Mutating a minibinder against ElaA

The target was the bacterial protein ElaA.

Target sequence: MSRIQWLCLPFNQLTTLQLYQLLKLRVDVFVVEQNCPYPELDNKDIQDDVYHLLGYSKQDLVACARLLPVGISYSEVSIGRIATSEMARGNGLGNNLLSEALTQTQSLWPDQSITIGAQQHLFRFYQAHGFEQISEMYLEDGIPHIDMTLIK

Starting minibinder: MTKEELKEAFQAAKTEEEKREVAYEILVVASEMVLDGASYEALKEFARAILAGDEKFIEEIDEYMDRVLKSGALAR

In silico complex, binder last:
């Protein structure tokens, strides 16, 4: 298993190549793989205090997440845009990505609850990391979702 | 839930709502299998063994797996 090198950077510290790789991974996953045309670039990427978690296997970006302060998407701190590259899926990458995102988020905003708009079928994945469901199911672009929170 | 428990639950379901609840649990288990590295073929075999004989639900689960479970999306 290749070791993943993690970077956690605000928008203004991303190189143009890092930004391109990040947006390509997100579009490949959320628009192409999910067959879901929508405005994936939502202007939150460029706001102050928003952080981008990048996971590299050598020179390839294989994992990403977006770490949001209170008030951007939820009243709590939140994590979104959590995705893995097809080439690197398996071998615990999804769990490692979420663990790293939680570590970085807790470092940035200690003692804050963390909320995720989770796809419903991943309920047990998030539950295994300590999240609890806090909303009823809702549809987002035809995909069932539930909000889940890791309470501090 | 085990494959056998899910199969028993689906066979015991009387309404479409009850069948859908079992189908949700199938997707939860399949998601864990994907995260543990199971092949897409293994996911389809798992779901079809549970849903045997219900072509409507097999088609719905296949479409959902193609669209959502194969993807690398963990959260939007």
């Amino acid at each position: 298993m290749s070791r993943i090198q993690w970077l956690c950077l605000p928008f203004n510290q991303l190189t143009t190549l890092q930004l391109y790789q990040l947006l390509k991974l997100r579009v490949d996953v959320f628009v192409v793989e999910q067959n879901c045309p929508y405005p994936e670039l939502d202007n939150k990427d460029i706001q102050d205090d928003v952080y981008h978690l990048l996971g590299y296997s050598k020179q390839d970006l294989v994992a990403c997440a977006r770490l949001l302060p209170v008030g951007i998407s939820y009243s709590e701190v939140s994590i979104g845009r959590i995705a893995t590259s097809e080439m690197a899926r398996g071998n615990g990458l999804g769990n490692n990505l979420l663990s790293e995102a939680l570590t970085q988020t807790q470092s940035l905003w200690p003692d804050q609850s963390i909320t995720i708009g989770a796809q419903q079928h991943l309920f047990r994945f998030y539950q295994a990391h300590g999240f609890e469901q806090i909303s009823e199911m809702y549809l987002e672009d035809g995909i069932p979702h539930i909000d889940m929170t890791l309470i501090k | 839930m085990t494959k056998e428990e899910l199969k028993e639950a689906f066979q015991a379901a009387k309404t479409e709502e009850e069948k859908r609840e079992v189908a949700y649990e199938i997707l939860v288990v399949a998601s864990e299998m994907v995260l543990d590295g199971a092949s897409y073929e293994a996911l389809k075999e798992f779901a079809r063994a549970i849903l045997a004989g219900d072509e409507k639900f097999i088609e719905e689960i296949d479409e959902y797996m193609d669209r959502v479970l194969k993807s690398g999306a963990l959260a939007r």

None of these binders was made or tested, and every structure and binding effect below is a computed prediction.

In round 1, the variant carrying V68T and R76K was predicted to be an improved binder. The starting design had no reliable placement on ElaA, but this one did. The binder's Thr68, in helix 4, rested against target His121 and Ile143. Its Lys76, at the tip of the terminal loop, lay against target Phe30 and Tyr38, hydrogen-bonded through its backbone to Arg81 and formed a salt bridge with Asp141. Neither mutation could be credited alone. Both were kept, and the variant became the parent, the best design so far and the basis for further mutations.

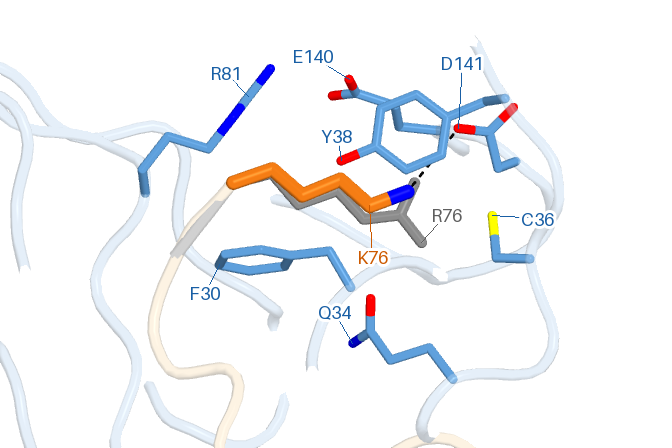
R76K near target Phe30, Tyr38, Arg81 and Asp141, with the old side chain gray, the new one orange and target residues blue. Throughout, dashed lines are the polar contacts of just the one model drawn; the discussion ignores those that don't recur across predictions.

With L74Y in round 2, predicted binding went down. In the binder's loop, Leu74 had nestled among target Ile82, Leu122 and Phe125. The larger tyrosine kept those contacts and also reached Thr84 and Gly94. Elsewhere, however, binder Tyr64 lost its hydrogen bond to target His121, and binder Ser71 lost its bond to target Val29 and its packing against Glu33. Those losses may have outweighed the local gain.

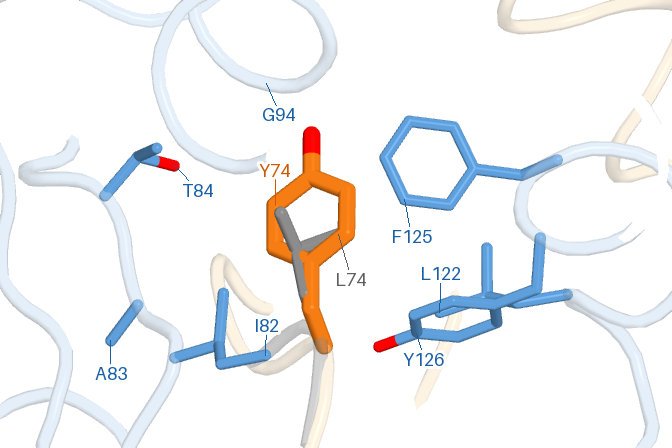
L74Y among target Ile82, Thr84, Gly94, Leu122 and Phe125.

Round 3 set A73L with K76Q against the parent, and the variant was predicted to bind more weakly. Binder Ala73 had sat against target Phe30 and Gln34, and Lys76 had paired with target Asp141, but the variant could not be placed with confidence. Leucine may have crowded the first site, while neutral glutamine could not supply a salt bridge at the second.

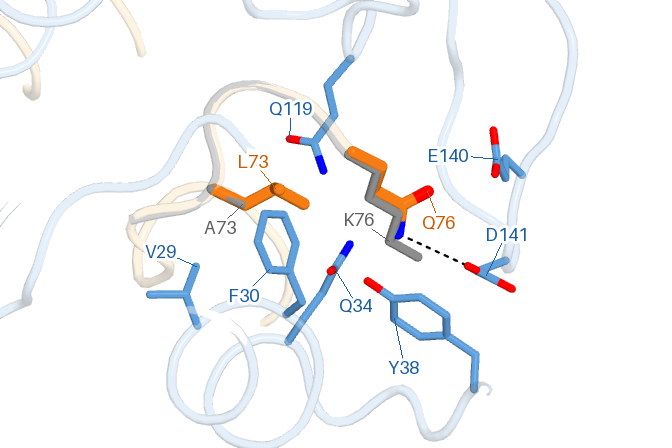
A73L and K76Q with target Phe30, Gln34, Tyr38 and Asp141.

In round 4, the E32N mutation decreased the binder's predicted affinity. Glu32, on helix 2, had packed against target Arg124 and formed a salt bridge with it. With the shorter, uncharged asparagine, no dependable binding mode emerged, suggesting that this parent relied on the charge pair.

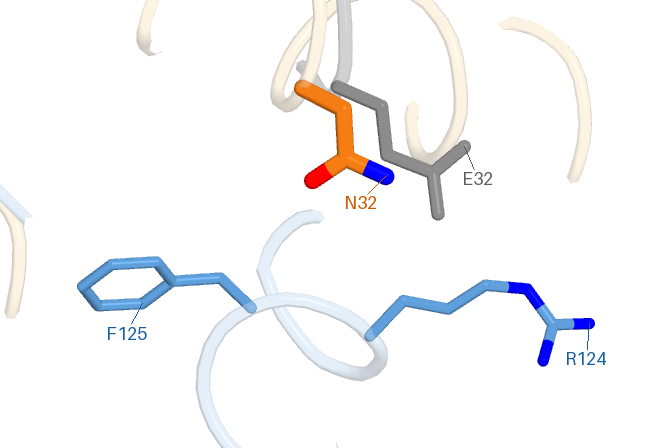
E32N beside target Arg124 and Phe125.

For Y24P and L27Q in round 5, the predicted call was weakened binding. On binder helix 2, Tyr24 had leaned on target Gln120 and Leu27 had grazed target His121. The variant's position on ElaA was uncertain. Proline lacks the backbone hydrogen that a helix needs and may have distorted this one, though its effect was not separated from the glutamine's.

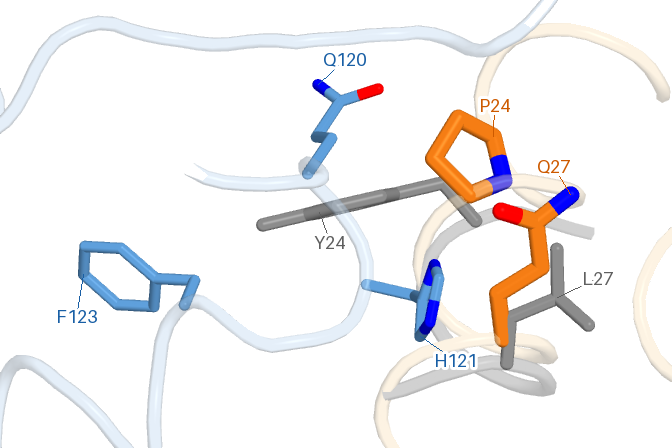
Y24P and L27Q laid onto the parent's pose, near target Gln120, His121 and Phe123.

The round 6 variant, D66N with A75K, was modelled as a severely compromised binder. Asp66 on binder helix 4 had only brushed target Glu33, whereas Ala75 in the loop lay against target Ile82 and paired its backbone with Arg81 and Ile82. No convincing complex remained. A long, charged lysine may have fitted poorly in such a closely held stretch, but the helix mutation could also have contributed.

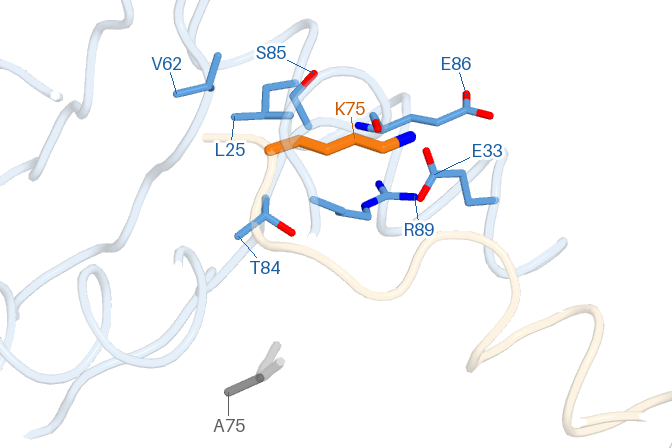
A75K with target Glu33, Thr84, Glu86 and Arg89.

When Y40F was made in round 7, predicted binding stayed about where it was. This position on binder helix 3 had no lasting contact with ElaA as either residue, so the lost hydroxyl probably had little to do at the interface. The round 1 design remained the parent.

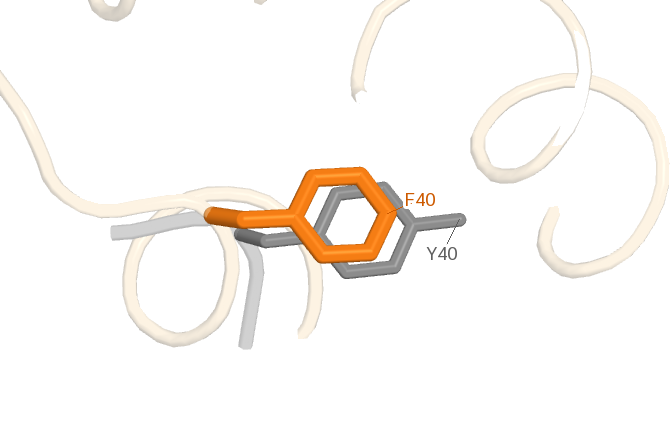
Y40F, with no target residue close enough to draw.

Round 8 compared R67Y plus A73G with the parent, and the variant was expected to bind far more weakly. Arg67, on binder helix 4, had hydrogen-bonded to the backbones of target Gln34 and Asp141 while resting on Ile143. Binder Ala73 had touched target Phe30 and Gln34. The variant found no clear seat on the target. Tyrosine probably could not reproduce arginine's bridging bonds, and glycine would both remove a packing methyl group and loosen the loop.

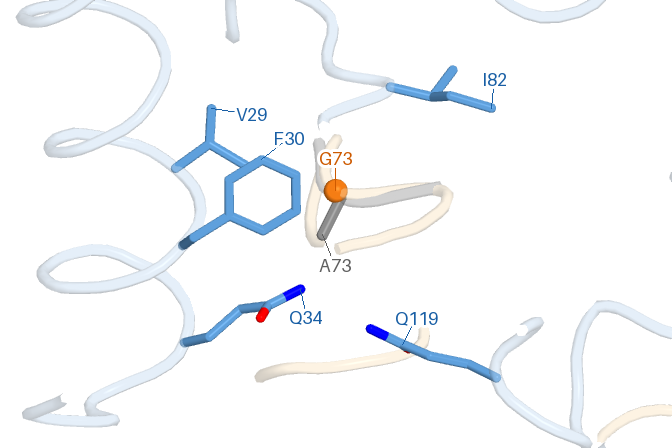
A73G near target Phe30, Gln34 and Gln119.

In round 9, E25K and S71T together lowered the computed affinity. Binder Glu25, on helix 2, had formed a salt bridge with target Arg124, whereas lysine, which shares arginine's charge, made no stable contact. In the binder's loop, Ser71 had hydrogen-bonded to target Glu33 and the Val29 backbone, but threonine only packed against Glu33 and Gln34. Binder Tyr24, Val28 and Tyr64 also lost contacts, so the cost may have been spread across the interface.

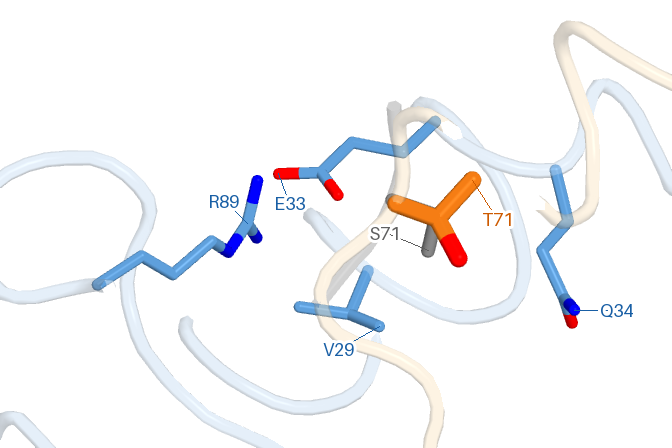
S71T beside target Val29, Glu33, Gln34 and Arg89.

The mutation in round 10 was G72Y, and the prediction was weaker binding than the parent's. Binder Gly72 had used its backbone to hydrogen-bond with target Glu33 and Thr84. With tyrosine there, the complex was no longer well defined. Glycine can adopt shapes and enter spaces that other residues cannot, and the loop may have needed that freedom.

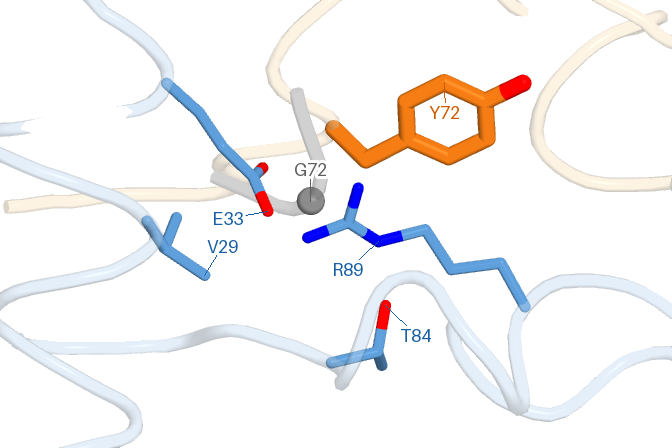
G72Y near target Val29, Glu33, Thr84 and Arg89.

In round 11, the variant with Y64L and L74Y came out as a better predicted binder. On binder helix 4, Tyr64 had hydrogen-bonded to target His121 and packed against it and Pro144, while leucine only skimmed Gly142 and Ile143. Binder Tyr74 again extended to target Thr84 and Gly94. Helix 2 changed its contacts too: binder Tyr24 moved from target Gln120 to Met137 and Pro144, binder Leu27 settled against target His121, and binder Glu25 and Val28 let go of target Arg124.

Since L74Y alone had hurt the same parent, Y64L made the difference, by itself or in combination. The smaller residue may have freed room around target His121 and Pro144 for helix 2. Both mutations were carried forward.

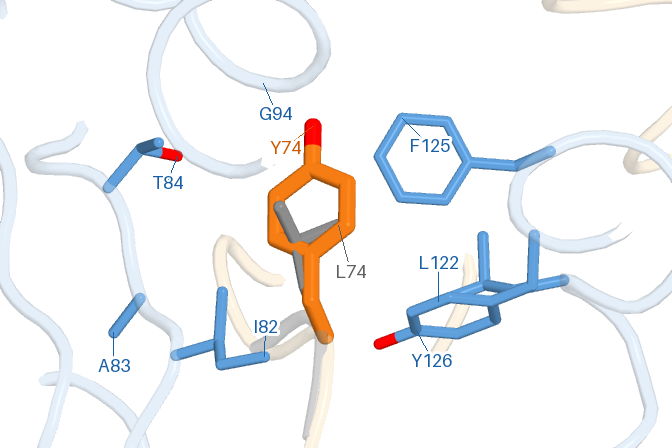
L74Y with target Ile82, Thr84, Gly94, Phe125 and Tyr126.

With E21Q and E32N in round 12, predicted binding went up, and the pair joined the parent. Both lay on binder helix 2. Glu21 had made no persistent contact, and glutamine just reached target Met137. Asn32 packed against target Arg124 as Glu32 had. Unlike in round 4, this parent had no salt bridge at position 32 to lose, which may be why asparagine was now tolerated. The contacts did not clearly explain the gain.

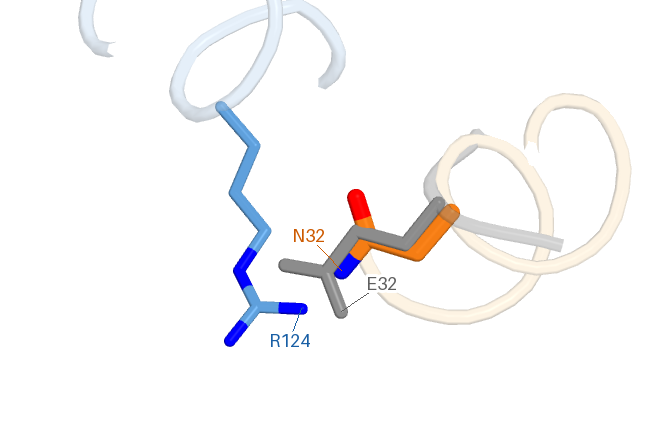
E32N beside target Arg124.

Round 13 put S71E and K76M up against the parent, and the variant's modelled binding was far weaker. Binder Ser71 had hydrogen-bonded to target Glu33, whereas glutamate lay against Arg89 and bonded through its backbone to Thr84. Binder Met76 preserved the lysine's packing and backbone bonds but lost the salt bridge to target Asp141. Binder Arg67 and Gly72 also lost backbone hydrogen bonds. Repulsion from target Glu33 and the missing positive charge were both plausible causes.

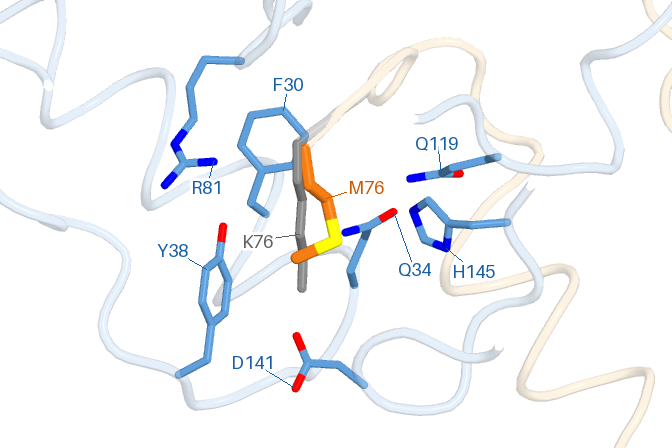
K76M among target Phe30, Tyr38, Arg81 and Asp141.

In round 14, K76R left the binder's predicted affinity essentially unaltered. Arginine matched lysine's contacts with target Phe30, Tyr38 and Arg81, along with the salt bridge to Asp141. Either long, positive side chain appeared to suit this site, and the parent kept lysine.

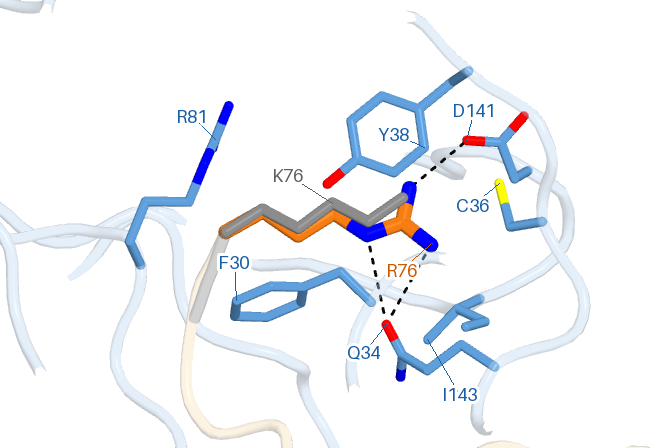
K76R among target Phe30, Tyr38, Arg81 and Asp141.

For A23I in round 15, the computed call was improved binding, and the mutation was kept. Neither alanine nor isoleucine at this helix 2 position made sustained contact with ElaA, so the contacts did not explain the result. A larger hydrophobic side chain might have firmed up the binder's own fold.

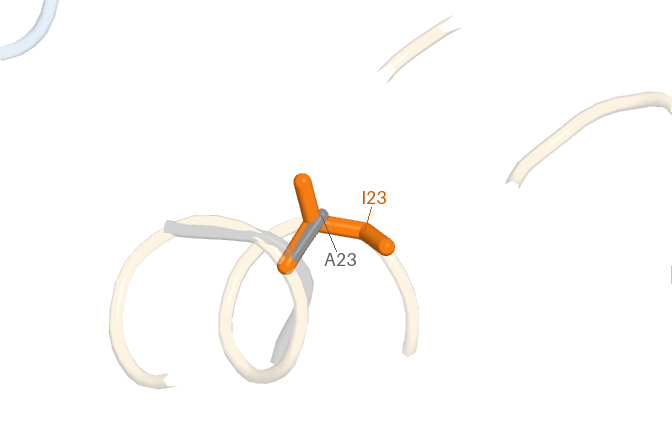
A23I, with no target residue near enough to be shown.

The round 16 variant, Y74L with K76R, was predicted to be roughly equivalent to the parent and was not adopted. Binder Leu74 gave up target Thr84 and Gly94 but held on to Ile82, Leu122 and Phe125. Binder Arg76 added packing against target Cys36 and a hydrogen bond to Gln34, and the backbone of binder Ala73 gained a bond to target Gln119. The gains and losses may have cancelled, or each may have mattered little.

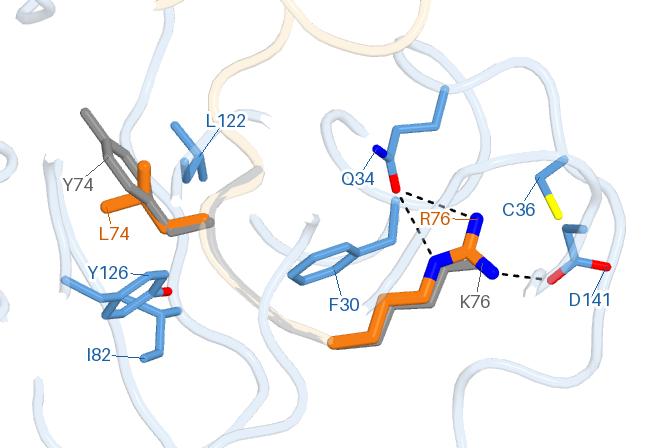
Y74L and K76R with target Gln34, Cys36, Ile82, Leu122 and Asp141.

When V34R was made in round 17, predicted binding rose, and the variant became the parent. Val34, on binder helix 2, had no regular contact with ElaA, while arginine lightly touched target His121 and Leu122. Nearby, binder Ser31 gained a hydrogen bond to target His121, and the backbone of binder Asn32 gained one to target Arg124. The benefit may have come from better seating of the helix more than from the arginine's own contacts.

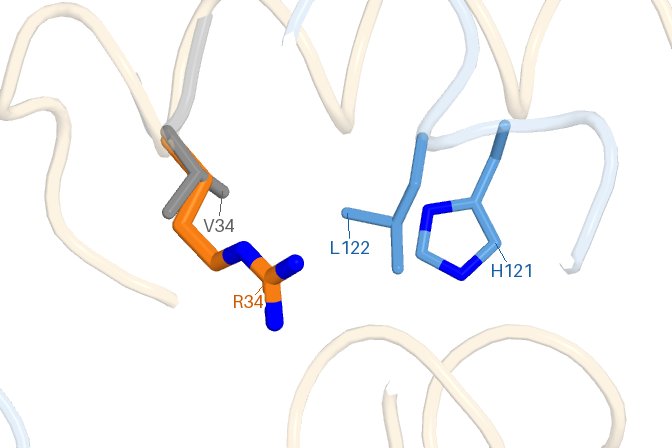
V34R near target His121 and Leu122.

Round 18 weighed A73S against the parent, and the two were expected to bind about equally. In the binder's loop, serine retained alanine's packing against target Phe30 and Gln34 and added a hydrogen bond to Gln119. That bond may only have repaid the cost of taking a hydroxyl out of water. Alanine stayed.

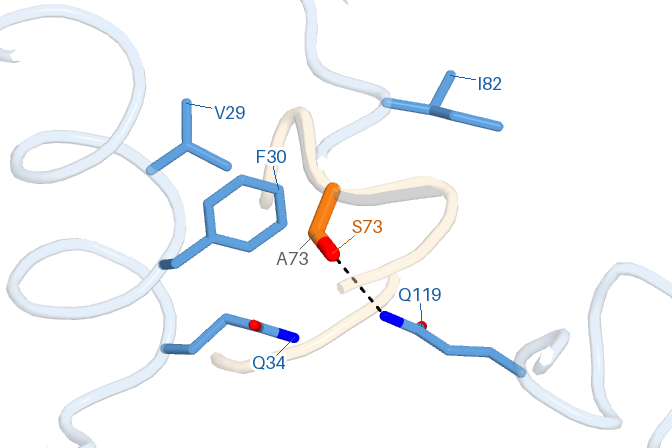
A73S beside target Phe30, Gln34 and Gln119.

In round 19, L64F and K76N decreased the binder's predicted affinity. Leu64 on helix 4 had rested on target Ile143, but phenylalanine merely grazed Gly142. Binder Asn76 kept target Phe30 and the backbone bonds to Arg81, yet lost Tyr38 and the salt bridge to Asp141. Asparagine was probably too short and lacked the useful charge, though the bulkier ring at position 64 may have shared the blame.

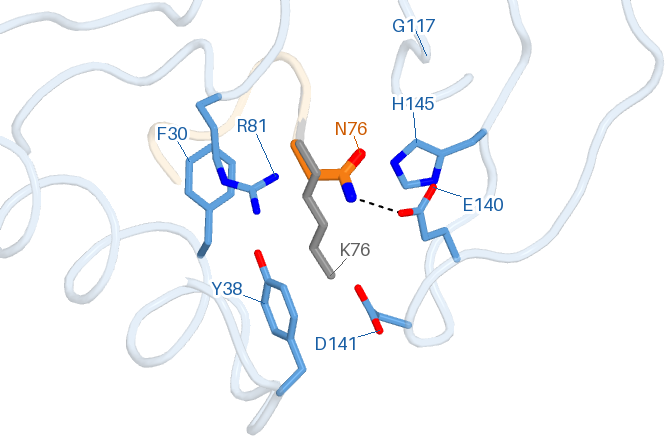
K76N with target Phe30, Tyr38, Arg81 and Asp141.

The best design overall was the one from round 17, carrying E21Q, A23I, E32N, V34R, Y64L, V68T, L74Y and R76K. It was predicted to bind far better than the start, with a confidently modelled interface.

Final sequence: MTKEELKEAFQAAKTEEEKRQVIYEILVVASNMRLDGASYEALKEFARAILAGDEKFIEEIDELMDRTLKSGAYAK

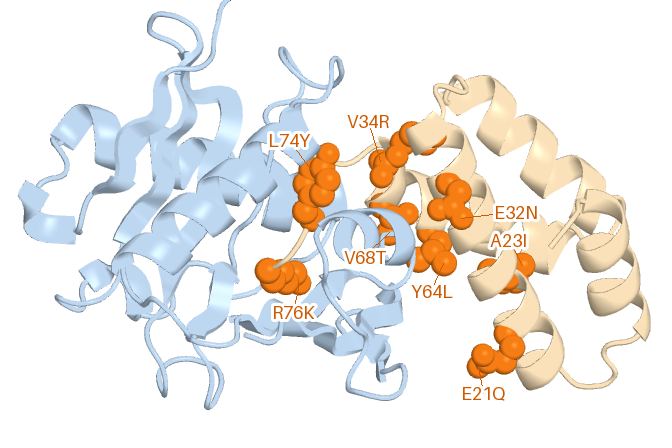
The whole final complex, with ElaA pale blue, the binder pale orange and side chains that differ from the start as orange spheres.

Against ElaA, the predictions favored a binder whose terminal loop paired its backbone with target Arg81, Ile82 and Thr84. Along that loop, they favored serine at 71 to bond with target Glu33, glycine at 72, and alanine or serine at 73. Position 74 took a large hydrophobic residue against target Ile82, Leu122 and Phe125, with the choice between leucine and tyrosine depending on the rest of the binder. Alanine suited 75, and lysine or arginine at 76 could lie against target Phe30 and Tyr38 while pairing with Asp141.

Two binder helices completed the favored interface. On helix 4, Arg67 bridged the backbones of target Gln34 and Asp141, binder Thr68 and Leu69 met target His121, and designs with leucine at 64 fared better than those with an aromatic ring. On helix 2, Tyr24 covered target Met137, Leu139 and Pro144, binder Leu27 and Ser31 engaged target His121, binder Leu35 met target Phe125, and binder Asn32 and Asp36 held target Arg124. The binder's Ile23 and Arg34 helped despite little or no direct contact.

The predictions disfavored designs that added bulk at binder positions 71, 72, 73 or 75, removed the positive charge at 76, replaced Arg67 or put proline in helix 2. Mutating an acidic residue while it was paired with target Arg124 also fared poorly. Most of these warnings came from paired mutations and so remain tentative, and both L74Y and E32N showed that a mutation disfavored alone could belong to a better design in different company.